# Editing a minibinder against an RpiR family regulator

Target, an RpiR family transcriptional regulator from Bacillaceae: MSNVRSGALRMIAEMTDQLAPSEKKLAAYVIENPSQAIGMTASQLAEASGTSSAAVVRFSKSVGYKGFQQLKIKIAGELTKDYDEGFHDLHPGEEPEAVVAKMTNNSIQTLKETLQTLQVDQLEKAVEAIAGSGVVHFFGVGASHIIAQDAELKLSRINKRAHSFSDFHVAAMHVANVQPGDVVFGISFSGETFEVERIMQLAKKRGATTIGLTRFGVSRVGKVSDILLQTSTSKESTFRSGATSSRIAQLTVIDILFMLLANNQYDTVIKHLEETRSAINFIRKQ

Starting binder, 63 residues: MSIEEMIEEVVRRVREVISSGKFSDEGAIDLLRNYLQLLVQVIEDGDEENVREILEILLRFLQ

The predicted pose of the binder on its target:
């Protein structure tokens, strides 16, 4: 399915080359100054763009609207939507209600971006690797160890052998003895955590499958990952909101992975039961 | 909601924003000013459908 969004400003931009010369001036002004344009009368816009009020009416109709007021209302709706969907800066001294709203909105935006970035084929490969493994070793340092622990606990609920480590030397001792068919799952939001990269390099050298969980982008951890699960790009850090949003995104990916693993177990059992029933029915008919 | 009820709610929310200072972003204040200018123009035209639509946009913006 196409993700192309239509709107008044996009339509104006796409139609500009087809517009009369005066209407091109209007299109350029409106695209560059949409907030100002919605507050203007036709006469004011004409003056600002070096055109006429008649050209403003023709322009509005040329781009598909009944008149200038309808065009302005559609632009106004787009501006509100763009404002609601943007990240909002936290400022010192903000009231609790504003902090709640901004932190919640930023987390929602982070999850929406993660939905767009996370690739289903990589998730399916991760499910297959984990389901077929003898053991999964999760490794993350600092705050990423919290994510590793969460993943370990969730896998224990479906009887999948898993261990989580925060200490580099302990992780190295365990990974030094992994075998083909084992999984080493490295967790590093930045993808630049040296210890995680090194543990995954060791795992790869031992023939284990490596899975990385990082933010979007090229990274050291990503380069040593056979399977790479990526969250959203982080915003330039605001002090606390960036770290909070990254943990929420990582926990959400772990939850998705766990649900896919749980469903995989049920599908396998159901398939085996159907094959057994079919074999019994075949024998009995003979 | 009637148009009059929507206008009263918009007025209430604008007064709350002004008195509280919560809407301190210059971009948000500029948008609000231009939305209100559009509302006045649309009311003067007497098109009830347009009036309702811009009031819904304002209520969403002031949420």
């Amino acid at each position: 399915m196409s993700n192309v969004r239509s709107g008044a400003l996009r339509m104006i931009a796409e139609m500009t080359d087809q517009l009369a010369p005066s209407e091109k001036k209007l299109a350029a002004y409106v695209i560059e100054n949409p907030s100002q344009a919605i507050g203007m009368t036709a006469s004011q816009l004409a003056e600002a763009s070096g055109t006429s009020s008649a050209a403003v009416v023709r322009f509005s109709k040329s781009v598909g609207y009944k008149g200038f007021q309808q065009l302005k209302i559609k632009i106004a709706g787009e501006l509100t939507k763009d404002y609601d969907e943007g990240f909002h800066d936290l400022h010192p001294g903000e009231e609790p209600e504003a902090v709640v709203a901004k932190m919640t909105n930023n987390s929602i935006q982070t999850l929406k971006e993660t939905l767009q970035t996370l690739q289903v084929d990589q998730l399916e490969k991760a499910v297959e690797a984990i389901a077929g493994s003898g053991v999964v070793h999760f490794f993350g340092v600092g705050a990423s160890h919290i994510i590793a622990q969460d993943a370990e606990l969730k896998l224990s609920r479906i009887n999948k052998r898993a261990h989580s480590f925060s200490d580099f030397h302990v992780a190295a001792m365990h990974v030094a003895n992994v075998q083909p068919g084992d999984v080493v799952f490295g967790i590093s939001f930045s993808g630049e955590t040296f210890e995680v990269e090194r543990i995954m390099q060791l795992a790869k050298k031992r023939g284990a499958t490596t899975i990385g969980l990082t933010r979007f982008g090229v990274s050291r951890v990503g380069k040593v990952s056979d399977i790479l699960l990526q969250t959203s790009t982080s915003k330039e850090s605001t002090f606390r909101s960036g770290a909070t949003s990254s943990r929420i995104a990582q926990l959400t990916v772990i939850d998705i992975l766990f649900m896919l693993l749980a469903n995989n177990q049920y599908d396998t059992v159901i398939k085996h039961l159907e094959e057994t029933r079919s074999a019994i029915n075949f024998i009995r008919k003979q | 909601m009637s148009i009059e009820e929507m206008i009263e709610e918009v007025v209430r929310r604008v007064r709350e924003v002004i008195s509280s200072g919560k809407f301190s972003d210059e971009g948000a204040i500029d948008l609000l000013r231009n939305y209100l200018q559009l509302l006045v123009q649309v009311i003067e035209d007497g098109d009830e459908e347009n009036v309702r639509e811009i009031l819904e946009i304002l209520l969403r913006f002031l949420q």

The site was largely helical, comprising the target's Ser35 to Thr41 and a stretch from Lys66 to His88. The binder approached it with its second and third helices. All structures and outcomes here were computed, and none was measured in the laboratory.

Each candidate was made from the best design so far, called the reference.

## 1. E53L

E53L was predicted to bind less well than the reference, the starting design. In binder helix 3, Glu53 had packed against the target's Ile73 and formed a salt bridge with its Lys74. Leucine kept only the packing, suggesting that the charge pair mattered.

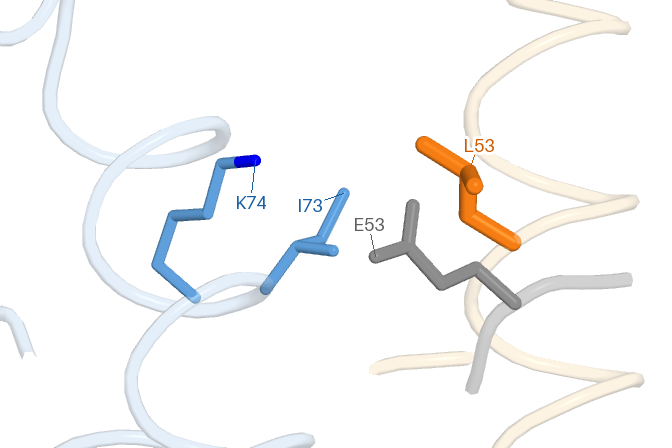
E53L beside target Ile73 and Lys74, with the old side chain gray, the new one orange and target residues blue. Only one of the repeated predictions is pictured each time, with dashes for its possible hydrogen bonds; only those that persist from model to model count as bonds in the text.

## 2. Q37K

Q37K made the binder more potent in the prediction and became the reference. Glutamine and lysine both lay against the target's Gly39 from helix 2, so the contacts did not explain the gain.

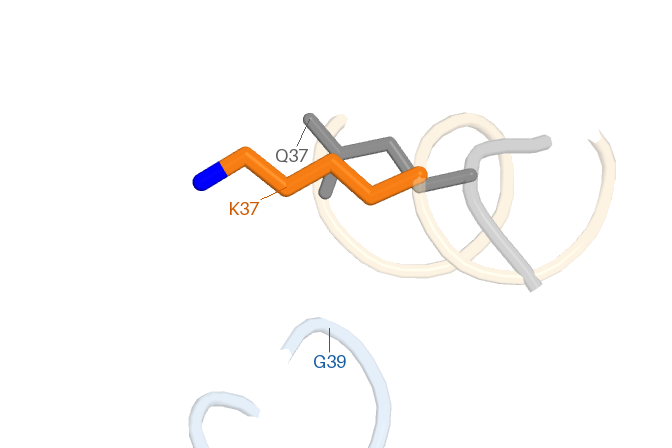
Q37K beside target Gly39.

## 3. D45M

With D45M, the modelled complex was likely looser. Asp45, in binder helix 2, had hydrogen-bonded to the target's Gln69, whereas methionine only grazed it. A nonpolar side chain was presumably a poor partner for that amide.

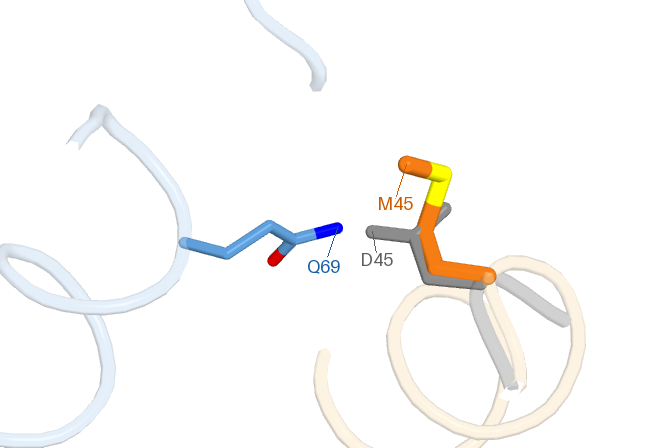
D45M beside target Gln69.

## 4. I57F

I57F was predicted to destabilize the complex. Like isoleucine, the ring packed from helix 3 against the target's Ile73, Ala76 and Gly77. Binder Ile54 gained contact with target Ile73, but binder Glu53 lost its salt bridge to target Lys74. The extra bulk may have disturbed that pairing.

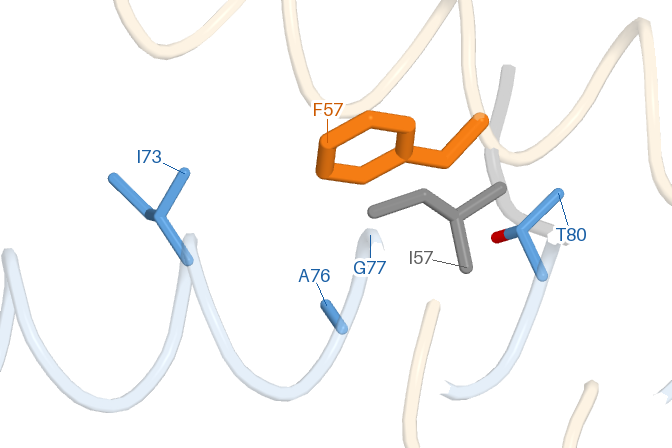
I57F among target Ile73, Ala76, Gly77 and Thr80.

## 5. K37M/V42A/I57V

K37M/V42A/I57V sharply reduced predicted binding. The binder could no longer be placed with confidence. Its Lys37 had rested on target Gly39, its Val42 had brushed target Gln69 and Ile73, and its Ile57 had covered target Ile73, Ala76 and Gly77. Trimming two hydrophobic side chains may have weakened the packing, but no single edit could be blamed.

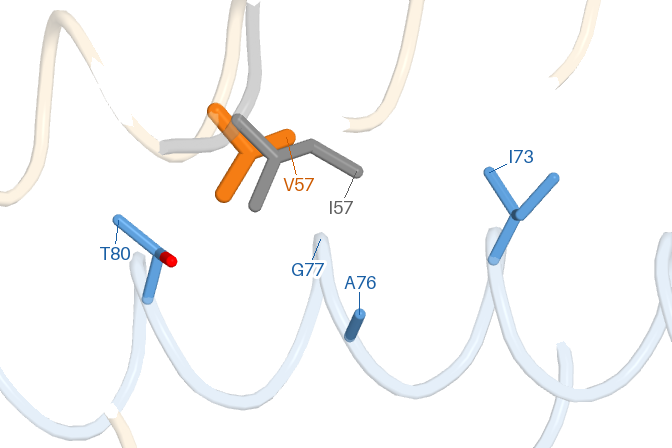
I57V laid onto the earlier pose, with target Ile73, Ala76, Gly77 and Thr80.

## 6. L31P/Q41M/I57V

Against the reference, L31P/Q41M/I57V came out worse in the model. The pose shifted. In helix 2, Pro31 gave up leucine's contact with target Leu79 and only skimmed target Ser35; proline also tends to disrupt helices. Binder Gln41 had hydrogen-bonded to target Lys72 and the Gly39 backbone, whereas Met41 lay along target Gly39, Met40 and Thr41, with a backbone hydrogen bond to Gln69. Binder Val57 no longer reached target Ile73, though binder Val42 now did. Any of these edits could have contributed.

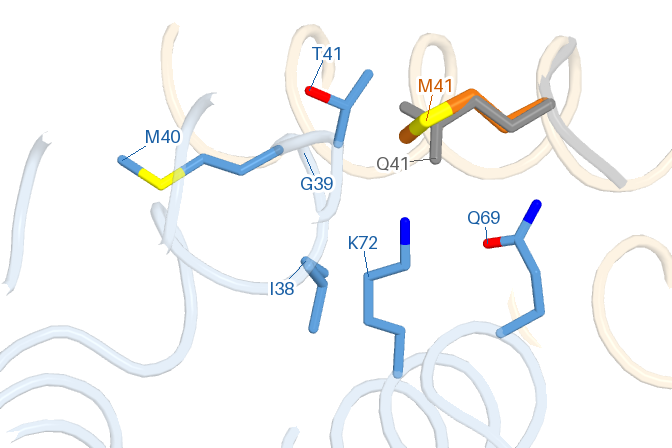
Q41M with the old binder laid onto the new pose, near target Gly39, Met40, Thr41, Gln69 and Lys72.

## 7. V42Y

V42Y left the binder far less potent by prediction. No reliable pose emerged. Valine, in helix 2, had made only glancing contact with target Gln69 and Ile73, but there was probably too little room for an aromatic ring.

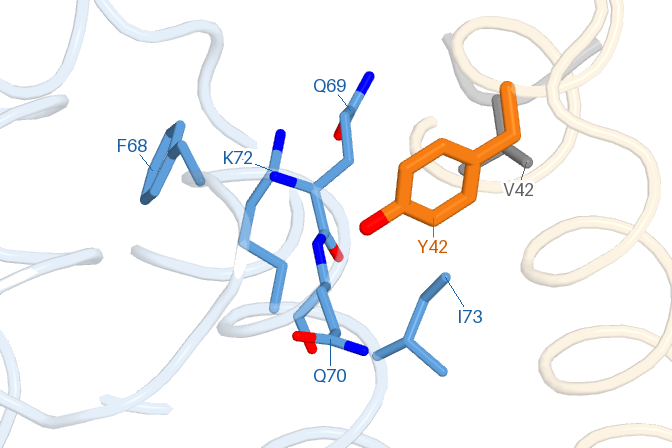
V42Y laid onto the earlier pose, near target Gln69, Lys72 and Ile73.

## 8. L38D

The complex bearing L38D was expected to be much looser. Its arrangement became uncertain. From helix 2, binder Leu38 had nestled among the target's Ile38, Lys72 and Ile73. Aspartate offered little hydrophobic surface, and burying its charge there would probably be costly despite the nearby lysine.

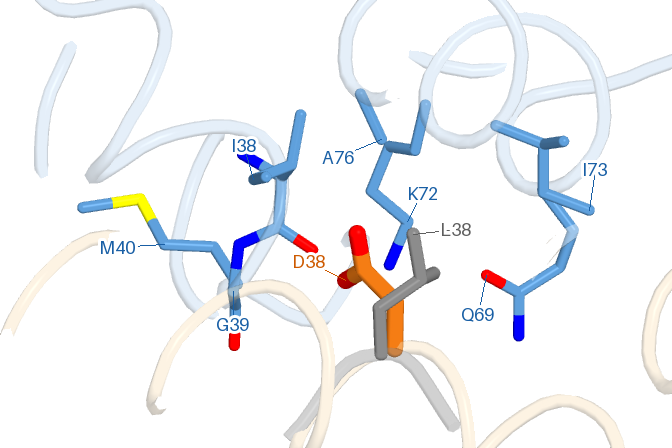
L38D laid onto the earlier pose, among target Ile38, Lys72, Ile73 and Ala76.

## 9. L31A/L38I/Q41E

L31A/L38I/Q41E destabilized the computed complex. In a shifted pose, binder Ala31 lost target Leu79, and the isoleucine at binder position 38 kept target Lys72 and Ile73 but lost target Ile38. Binder Glu41 replaced glutamine's hydrogen bonds with a salt bridge to target Lys72.

Elsewhere, binder Glu49 paired with target Lys66 and binder Phe61 met target Thr80, while binder Asn34 and Tyr35 lost some contacts with target Ser35 and Thr80, respectively. The new salt bridges apparently did not offset the combined losses.

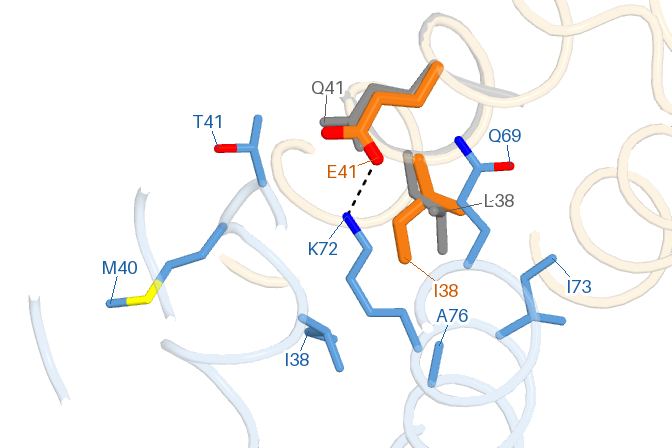
L38I/Q41E with the old binder laid onto the new pose, near target Ile38, Lys72 and Ile73.

## 10. Y35M

Y35M greatly boosted predicted binding and was carried forward. From helix 2, Tyr35 had packed on target Ile38 and Ala76, hydrogen-bonding to Thr80 and to the backbone at Ala76 and Thr80. Methionine simply packed on the target's Ala76 and Thr80.

The pose shifted, bringing binder Val42 onto target Gln69 and binder Phe61 onto target Thr80, while binder Ile57 left target Ala76. A slimmer, flexible side chain may have let the helices seat better, outweighing the lost hydrogen bonds.

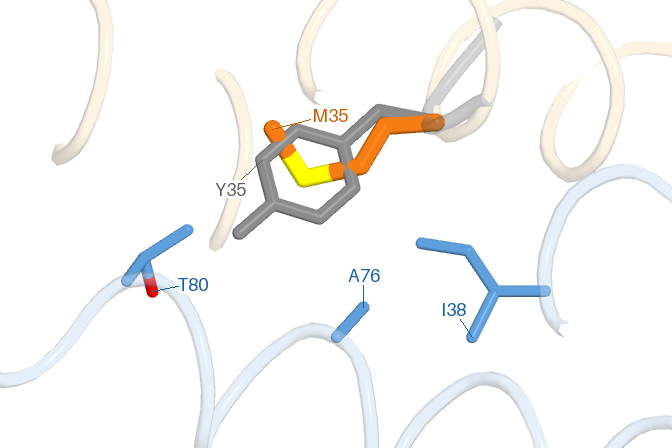
Y35M with the old binder laid onto the new pose, beside target Ile38, Ala76 and Thr80.

## 11. D45E

D45E was computed to be about equivalent to the reference and was not retained. Glutamate preserved the hydrogen bond to target Gln69 and added some packing against it. Taken with D45M, this suggested that a hydrogen-bonding group mattered more than length.

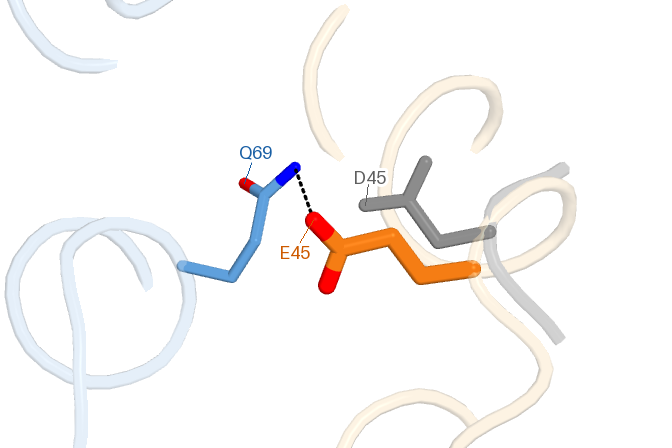
D45E beside target Gln69.

## 12. K22R/D47N/R60K

K22R/D47N/R60K left predicted potency about equal, and the reference stayed. In the binder's loops, Lys22 had grazed target Thr238, while Arg22 made no persistent contact, nor did either residue at 47. In helix 3, Lys60 maintained arginine's salt bridge to target Asp84. These conservative edits changed little at the interface.

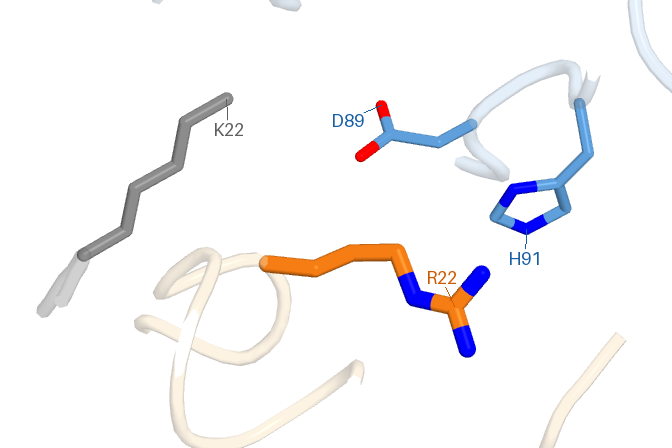
K22R with the old binder laid onto the new pose, near target Asp89 and His91.

## 13. A28Q/V51Q/R60K

With A28Q/V51Q/R60K, the modelled complex was likely tighter, and this candidate became the reference. In helix 2, Gln28 kept alanine's packing on target Tyr83 and added a backbone hydrogen bond to it. Binder position 51, in helix 3, had no steady contact before or after. Binder Lys60 still paired with target Asp84, and binder Val42 stopped packing on target Gln69. The new bond was a plausible contributor, but A28Q was never tested alone.

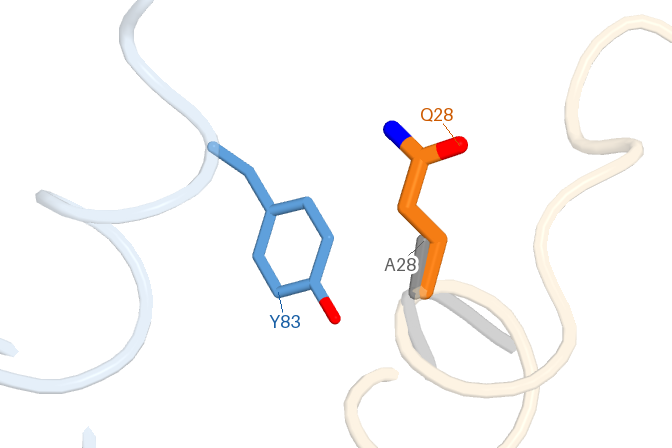
A28Q with the old binder laid onto the new pose, beside target Tyr83.

## 14. N50R

N50R was predicted to destabilize the complex severely. No dependable pose remained. Asn50 had packed from helix 3 against target Ile73. Arginine may have been too long for this spot, or its charge unwelcome near the target's lysines.

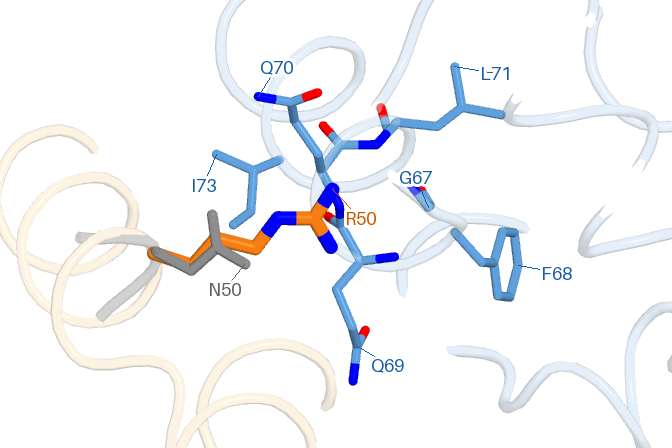
N50R laid onto the earlier pose, near target Gln69, Gln70 and Ile73.

## 15. R33M/N50D/Q63N

R33M/N50D/Q63N reduced predicted binding. Binder positions 33, in helix 2, and 63, at the C-terminus, had no lasting target contact either way. Binder Asp50 stayed on target Ile73 and gained a salt bridge to Lys66, but binder Asp45 lost its hydrogen bond to target Gln69. That loss may have mattered, though the edits could not be separated.

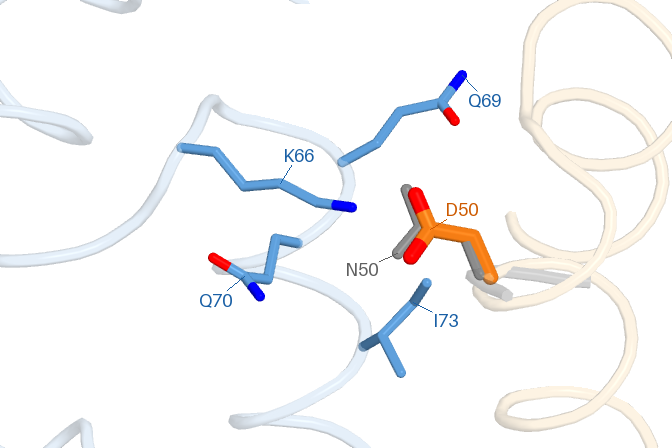
N50D among target Lys66, Gln69, Gln70 and Ile73.

## 16. L31Y/L38F/I54W

In the model, L31Y/L38F/I54W fared far worse than the reference. The binder had no well-defined placement. Its Leu31 had packed on target Leu79, Thr80 and Tyr83, and its Leu38 on target Ile38, Lys72 and Ile73, while its Ile54, in helix 3, had skimmed target Ile73 and Ala76. Together, three aromatic replacements probably overfilled the interface.

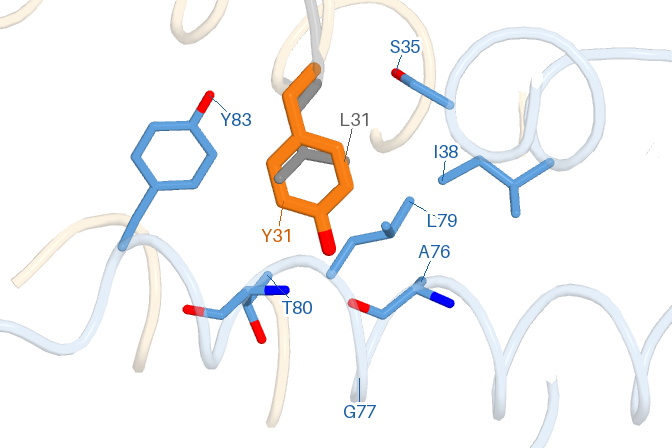
L31Y laid onto the earlier pose, near target Leu79, Thr80 and Tyr83.

## 17. E53Y

E53Y was expected to make the binder less potent. Tyrosine lost the salt bridge to target Lys74 and hardly reached target Ile73. As with leucine, removing the carboxylate appeared to be the problem.

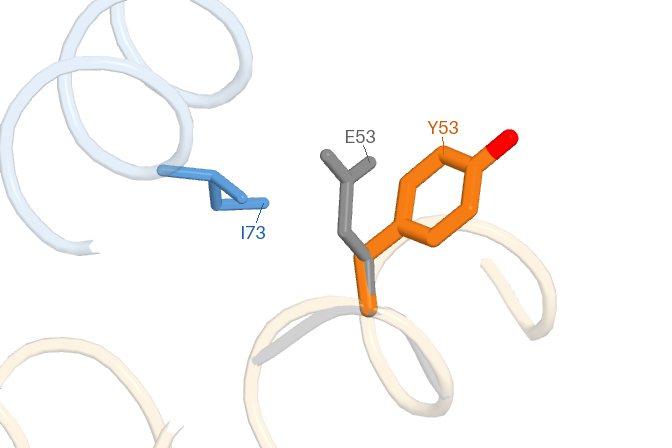
E53Y with the old binder laid onto the new pose, beside target Ile73.

## The resulting design

The best design was candidate 13, carrying A28Q/Y35M/Q37K/V51Q/R60K. It was predicted to bind far better than the start, with a confidently modelled interface.

Final binder: MSIEEMIEEVVRRVREVISSGKFSDEGQIDLLRNMLKLLVQVIEDGDEENQREILEILLKFLQ

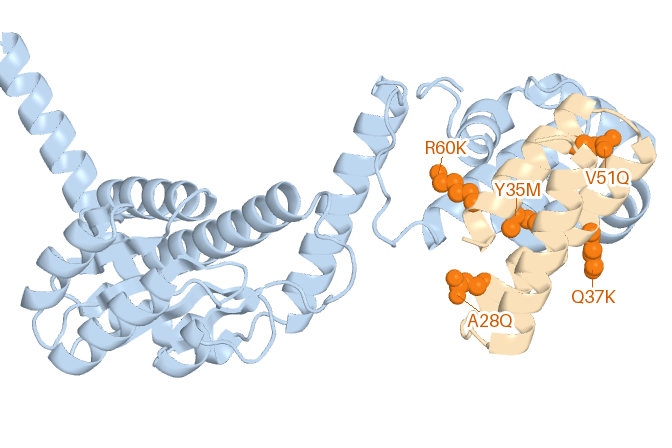
The final complex, with the target pale blue, the binder pale orange and side chains that differ from the start as orange spheres.

## What this target wants

The predictions favored an aliphatic center: binder Leu38 against target Ile38, Lys72 and Ile73, Met35 against target Ala76 and Thr80, and Ile57 against target Ile73 and Gly77. Binder Leu31 and Phe61 extended this surface to target Tyr83. Methionine in place of tyrosine at binder position 35 gave the largest predicted gain.

Around that center, the models favored polar partners: binder Glu53 for target Lys74, aspartate or glutamate at 45 for target Gln69, and lysine or arginine at 60 for target Asp84. Lysine was preferred to glutamine at binder position 37, for unclear reasons. The binder's Asn34 and Asp30 hydrogen-bonded to target Ser35, its Gln41 to target Gly39 and Lys72, and its Asp25 and Gln28 to target Tyr83, though none was varied alone.

On the binder, the predictions argued against aspartate at 38, arginine at 50, aromatic bulk at 42 or 57, and replacing the acids at 45 or 53 with hydrophobic side chains. They favored a close fit over additional bulk or salt bridges gained at the expense of existing contacts.